# A minibinder against an Oceanospirillales acyl-CoA thioesterase

A phenylalanine projects from a helix beside the edge of a beta sheet, placing an aromatic ring among polar and charged neighbours. It marks the site studied here on the target, an acyl-CoA thioesterase from Oceanospirillales. Every structure and binding outcome below comes from computational prediction, with nothing measured.

Target sequence: MQDLYDYPVVIEVTVAWGEMDAFQHVNNAQFFRYFESARVQYFDNLKILDYMNNYARGPILASTNAKFLAPVKYPDTLSVGIRSVQLESGRITQEYAVWSHETSRLVAKGESLLVFFDYKAGRPCEIPPALAESILKLEPYLAEKASS

Starting binder, 77 residues: GPFPEMELEFEFVDGYLYLYDEDGNELGISRREPGYVEVYLNDEEKTYIVKVEKKYLSNDEFAVVFMLVYNEIILNR

A model of the two together, with the target as the first chain:
């Protein structure tokens, strides 16, 4: 599982029989649910929920992509890694990697672009400095890249 | 199957969700309505319009629903 070494947040997902389609592989749509679950854990580790509740502000998914590398079959346990690779004034780019324990390989990769949004104003807004600092503390490599 | 080793991208623009392949070709468009999702797919000379009753969809769940419809109509046929 060396492919997940650089991911500060990793969740485990147990594949359910009902996630397979007629071809007896996990329907590739399910990977977007796995990505969402990893992202929820990422922000939960950063304690963002109180801020979102108090200010009605938070990240919105603006785009996401996936590359499906190998099929996944029940039974399996997947490790889903998530990291932030770019942090701008109102935007966060995150990457995902999905590792199959049954086959001992990477089975999917993905990216998400998040835009921080003010629900009361109905428009994009800046990432709060405290949240940005928490992300940089979790992703020290990202802080080093920002010097360039 | 064709599911392994493919690459797809979703973009959210003005309440619409667009699906693209790795070459940037538009595979479909969807709109989230109160209580349902509408998916518009073009396949050759046909346009499919599919309505799925769903509530409380996040943007991620919207993409999941769109992908499930695309798989059923386009890939699993």
């Amino acid at each position: 599982m060396q492919d997940l070494y650089d991911y500060p947040v990793v969740i485990e997902v147990t594949v359910a029989w009902g996630e397979m389609d007629a071809f007896q592989h996990v329907n590739n749509a399910q990977f977007f649910r796995y990505f969402e679950s990893a992202r929820v854990q990422y922000f939960d580790n950063l304690k963002i929920l109180d801020y979102m509740n108090n200010y009605a502000r938070g990240p919105i998914l603006a785009s996401t992509n996936a590359k499906f590398l190998a099929p996944v079959k029940y039974p399996d346990t997947l490790s889903v890694g998530i990291r932030s690779v770019q942090l701008e004034s109102g935007r966060i780019t995150q990457e995902y990697a999905v590792w199959s324990h049954e086959t001992s390989r990477l089975v999917a990769k993905g990216e998400s672009l998040l835009v921080f949004f003010d629900y009361k104003a109905g428009r994009p807004c800046e990432i709060p400095p405290a949240l940005a600092e928490s992300i940089l503390k979790l992703e020290p490599y990202l802080a080093e890249k920002a010097s360039s | 199957g064709p599911f392994p080793e493919m690459e797809l991208e979703f973009e959210f623009v003005d309440g619409y969700l667009y699906l693209y392949d790795e070459d940037g070709n538009e595979l479909g468009i969807s709109r989230r309505e109160p209580g349902y999702v509408e998916v518009y797919l073009n396949d050759e000379e046909k346009t499919y319009i599919v309505k799925v009753e769903k509530k409380y969809l996040s943007n991620d769940e919207f993409a999941v629903v769109f992908m499930l419809v695309y798989n059923e109509i386009i890939l699993n046929r």

The binder's first strand pairs with the sheet edge: its M6, L8, F10 and F12 form backbone hydrogen bonds with target F68, A66, T64 and A62, respectively. The binder's helix lies across target A29, F32, R33 and E36. Each step changes the binder and is compared with the baseline, the best design so far.

## The strand and helix around target F32

Step 1 combines F to Y at position 10 with V to M at position 64, and comes out far behind in the prediction. In the baseline, binder F10 on the strand touches target F32 and T64, while binder V64 on the helix touches target F32 and R33. The variant has no reliable predicted placement, and this pair alone cannot separate the two effects.

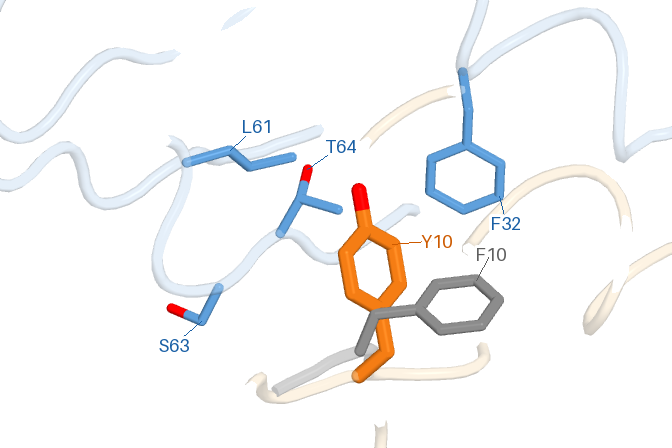
F to Y at position 10, laid onto the baseline pose, with the old side chain gray, the new one orange and target F32, L61, S63 and T64 blue. Here and below, any dashes link polar atoms that lie close in one sampled model; the text goes by what most predictions agree on, which may be fewer bonds.

Step 2 makes F to Y at position 10 alone and scores far below the baseline. Again the binder cannot be placed with confidence. An added hydroxyl is enough to do the damage, perhaps because the space beside target F32 suits neither extra length nor a polar tip.

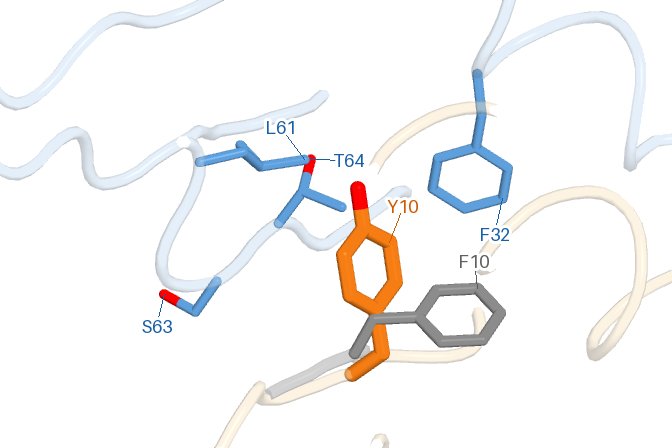
F to Y at position 10, overlaid on the baseline pose near target F32, L61, S63 and T64.

Step 3, F to L at position 10, comes out ahead and becomes the baseline. Leucine keeps the packing against target F32 and T64 and the backbone bond to T64. Binder E11, D60 and N71 gain packing against target S63, L61 and N27, respectively, and binder E61 no longer sits near the like charge of target E36. A smaller hydrophobic side chain may let strand and helix settle more closely.

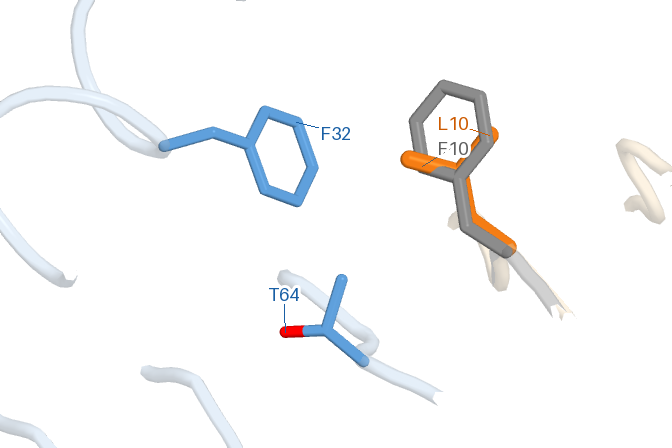
F to L at position 10, beside target F32 and T64.

In step 4, L to N at position 10 and L to E at position 68 together score far below the baseline. Binder L10 had rested on target F32 and T64, and binder L68 on target A29. No dependable complex emerges, plausibly because polar groups are costly to bury at these spots, though neither change is isolated.

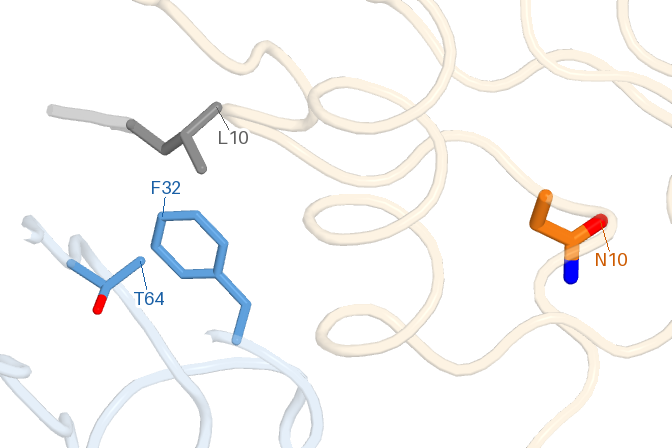
L to N at position 10, laid onto the baseline pose with target F32 and T64.

Step 5 tries L to A at position 10 and falls far behind in the prediction. The backbone bond to target T64 survives, but the packing against target F32 and T64 disappears, and binder V64 also leaves that ring. Strand pairing apparently needs support from a side chain long enough to reach target F32.

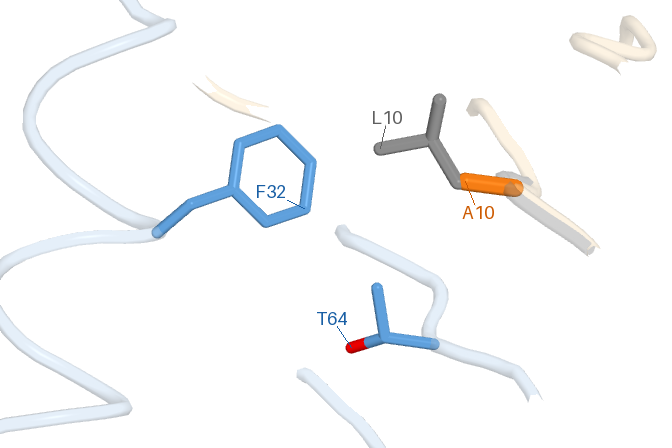
L to A at position 10, with target F32 and T64.

## The sheet edge and its neighbouring helix

Step 6, E to H at position 9, scores above the baseline and is kept. Both residues lie against target N65 from the binder's strand, and binder L8 now also reaches target F68. Histidine may offer the asparagine a better surface, or removing the negative charge may help.

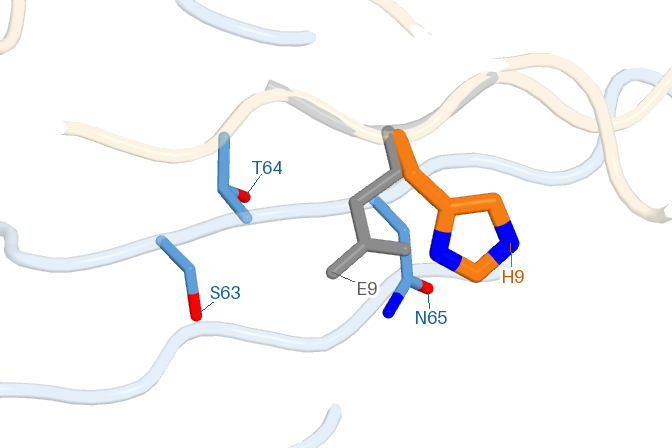
E to H at position 9, near target S63, T64 and N65.

With V to I at position 64, step 7 comes out about level, so valine stays. Either side chain meets target F32 and R33 from the binder's helix. The extra carbon seems to fit without finding a new partner.

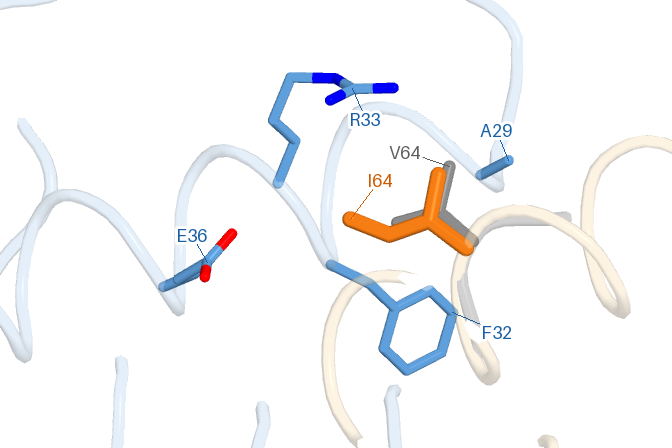
V to I at position 64, among target A29, F32, R33 and E36.

Step 8 introduces P to V at position 4 and comes out ahead in the prediction, giving a new baseline. This loop position only grazes target F68 before and after. Elsewhere, binder N71 gains a hydrogen bond to target D21 and binder N76 settles against the same aspartate, while binder M6 loses its packing with target F68. Removing proline may relax the backbone, but the local contacts do not explain the gain.

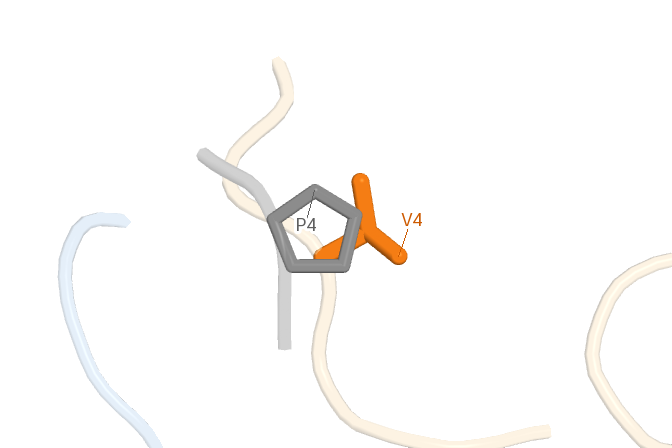
P to V at position 4, with no target residue near enough to draw.

L to T at position 10, in step 9, scores far below the baseline. Threonine keeps the strand pairing and adds a hydrogen bond to the backbone of target T64, but gives up leucine's packing against target F32 and T64. The new bond appears to be poor compensation for that nonpolar contact.

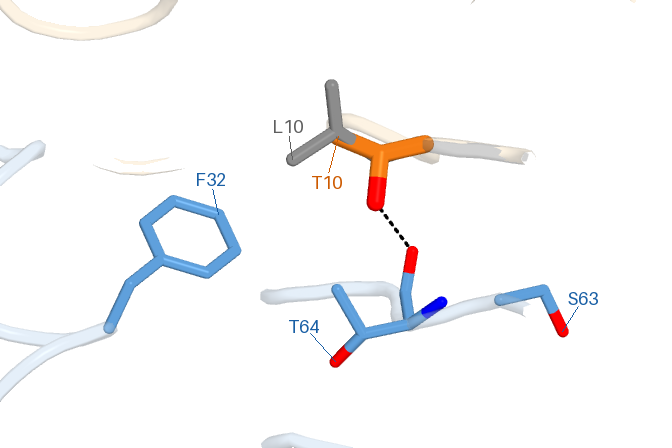
L to T at position 10, near target F32, S63 and T64.

Step 10 pairs L to E at position 10 with D to T at position 60 and lands far behind in the prediction. The model finds no trustworthy arrangement. One change puts a charge where leucine met target F32, and the other removes the helix aspartate that formed a salt bridge with target R39. Either or both could be responsible.

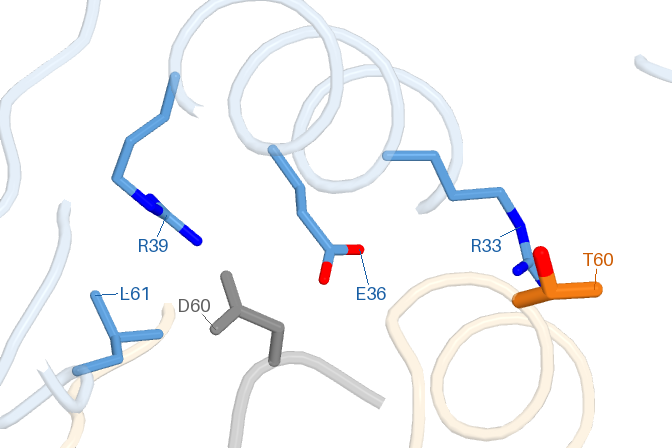
D to T at position 60, overlaid on the baseline pose with target R33, E36, R39 and L61.

Step 11, M to R at position 6, scores about the same as the baseline and is set aside. Both residues hold target F68 through a backbone hydrogen bond, which probably explains why such a different side chain is tolerated.

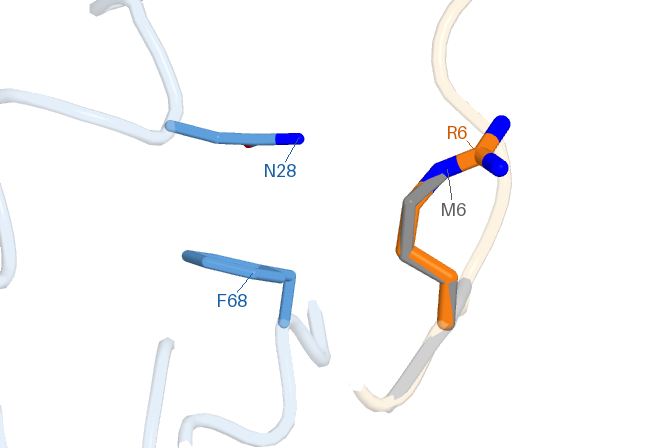
M to R at position 6, near target N28 and F68.

Step 12 makes L to Y at position 10 and comes out far behind. Tyrosine retains the contacts with target F32 and T64, but the surroundings shift. Binder L8, E11 and D60 lose packing with target F68, S63 and L61, while binder M6, N59 and M67 gain it with target F68, L61 and N28. The larger side chain may force a less favorable seating.

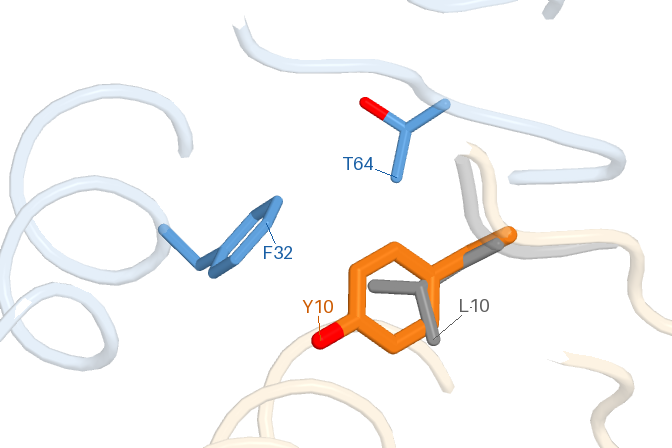
L to Y at position 10, beside target F32 and T64.

## Polar contacts of the binder's helix

Step 13 combines L to Y at position 68 with N to R at position 71, and the prediction is essentially unchanged. Binder R71 replaces a hydrogen bond to target D21 with a salt bridge and adds hydrogen bonds to target H25 and N28. Binder Y68, however, only brushes target N27 and A29, whereas leucine sat against A29. A gain and a loss may cancel, or both changes may be neutral. Neither is kept.

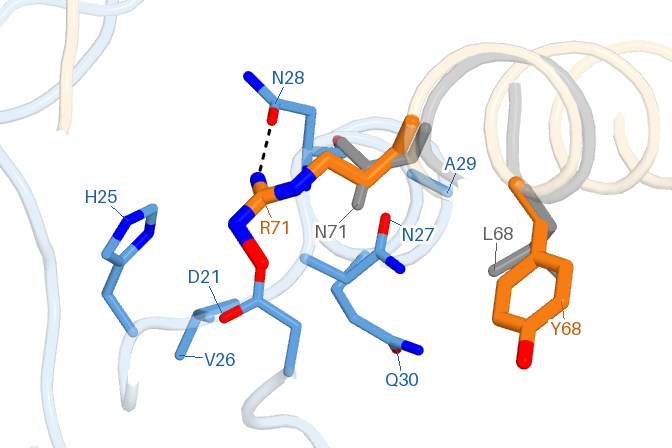
N to R at position 71 and L to Y at position 68, near target D21, H25, N27, N28 and A29.

D to Q at position 60 leaves step 14 roughly even with the baseline, which stands. Glutamine removes the negative charge beside target E36 and bonds to the backbone of target F32. In exchange, the salt bridge to target R39 becomes a hydrogen bond, and binder V64 loses touch with target F32. These effects seem to balance.

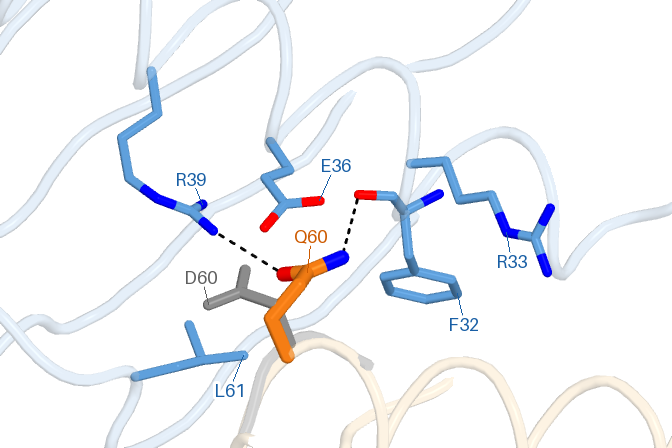
D to Q at position 60, among target F32, R33, E36, R39 and L61.

## The strand beside target N65 and K67

In step 15, E to Y at position 7 and V to I at position 13 score above the baseline, and both carry forward. Binder Y7 keeps glutamate's contact with target K67 and adds packing and a hydrogen bond with target N65. Target K67 also gains packing from binder E5 and a salt bridge from binder E22, and binder M6 again rests on target F68. Position 13 has no consistent target contact in either form. Tyrosine is the more visible explanation, but its contribution is not isolated.

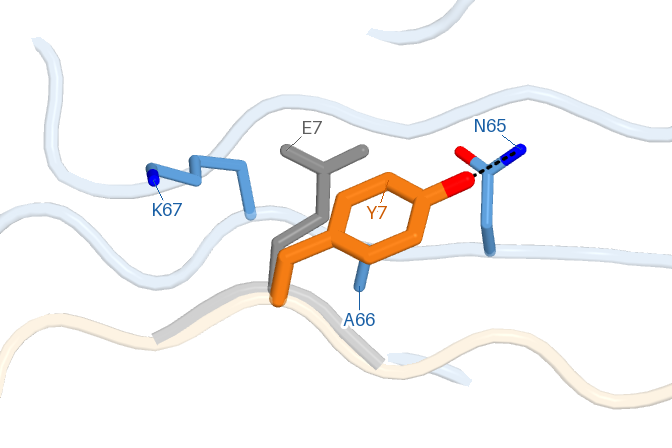
E to Y at position 7, beside target N65, A66 and K67.

Step 16, H to S at position 9, is about a tie, and histidine remains. Serine only skims target T64 and N65, so histidine's packing on N65 looks dispensable. Taken with step 6, this suggests that losing the glutamate matters more than gaining a ring.

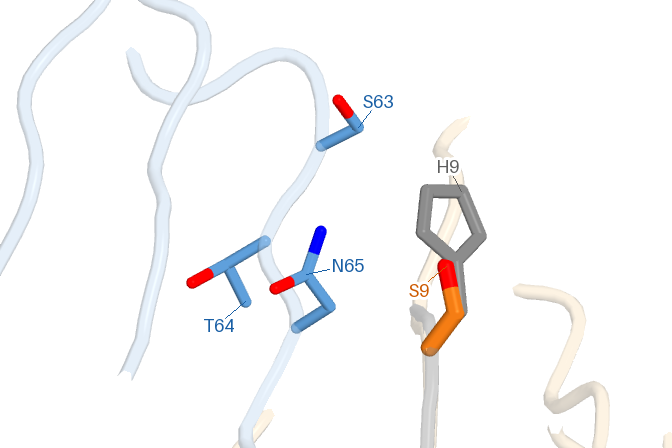
H to S at position 9, near target S63, T64 and N65.

## The binder's helix face and N-terminal loop

Step 17 makes M to W at position 67 and scores far below the baseline. Tryptophan keeps methionine's contacts with target A29 and F32, adding packing and a hydrogen bond with target N28. Yet binder V64 leaves target F32, and binder N71 trades its contacts with target D21 and N27 for a bond to target N28. The bulky ring probably displaces its neighbours on the helix.

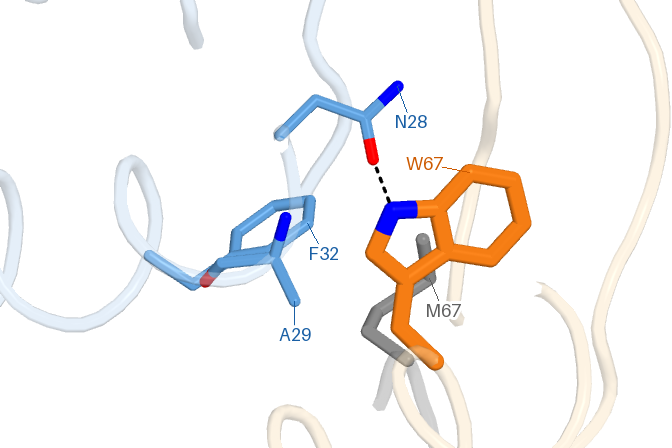
M to W at position 67, with target N28, A29 and F32.

Step 18 joins F to S at position 3 with M to I at position 6 and comes out far behind in the prediction. In the baseline, binder F3 lies across target F68, L69, A70 and P71, and binder M6 both pairs with and leans on target F68. The variant's placement is uncertain. Losing the aromatic cover is a plausible cause, given that position 6 accepted arginine earlier, but isoleucine may contribute.

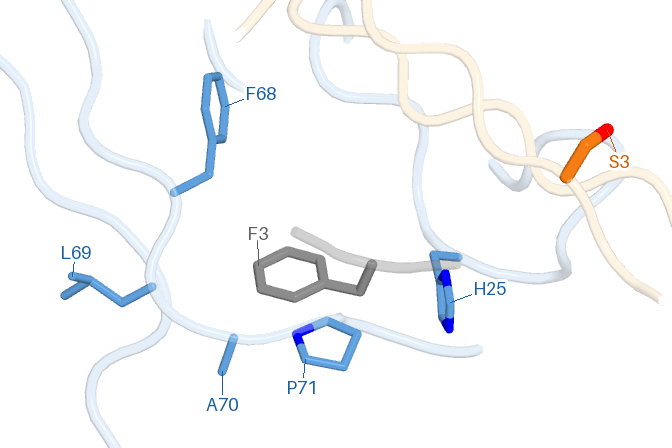
F to S at position 3, laid onto the baseline pose near target H25, F68, L69, A70 and P71.

Step 19, D to L at position 60 with M to V at position 67, scores on a par with the baseline and is not adopted. Binder L60 meets target F32 and E36, shedding both the salt bridge and the charge repulsion. Binder V67 contacts target N28, A29 and F32. Binder L68 gains target N27, while binder V64 and N76 lose target F32 and D21, respectively. New packing may offset what is lost.

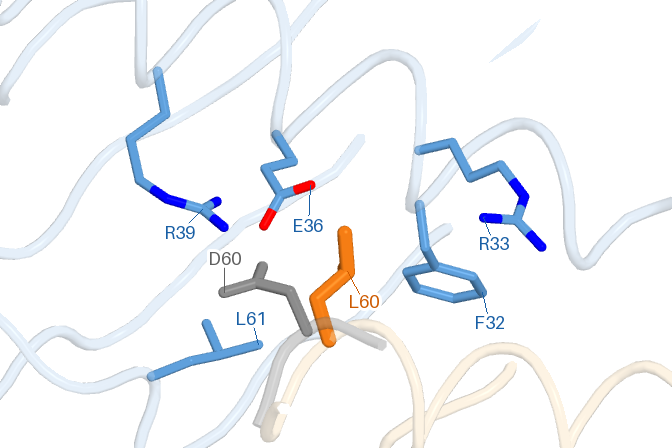
D to L at position 60, among target F32, R33, E36, R39 and L61.

## The whole interface

The best design is the one from step 15, and it scores far above the start. It carries P to V at position 4, E to Y at position 7, E to H at position 9, F to L at position 10 and V to I at position 13.

Final sequence: GPFVEMYLHLEFIDGYLYLYDEDGNELGISRREPGYVEVYLNDEEKTYIVKVEKKYLSNDEFAVVFMLVYNEIILNR

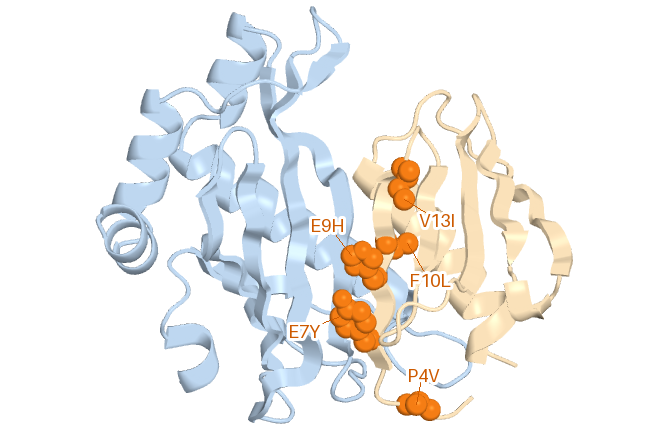
The final complex, with the target pale blue, the binder pale orange and side chains that differ from the start as orange spheres.

The predictions favor a binder that pairs with the target's sheet edge through the backbone at positions 6, 8, 10 and 12, and surrounds target F32 with moderately sized hydrophobic side chains. Position 10 shows the clearest preference. Leucine scores above phenylalanine, while alanine, threonine and tyrosine fall far behind, as do pairs containing asparagine or glutamate there. On the binder's helix, the predictions accept valine or isoleucine at 64 and methionine at 67, or valine at 67 alongside leucine at 60. They disfavor tryptophan at 67.

Around this core, they favor an uncharged residue at binder position 9 and valine over proline at 4. Paired changes also suggest tyrosine at 7, facing target N65 and K67, and keeping phenylalanine at 3 over target F68 to P71. Binder positions 60 and 71 appear more permissive. Above all, the predictions argue against buying an extra hydrogen bond at the cost of the fit at positions 10 and 67.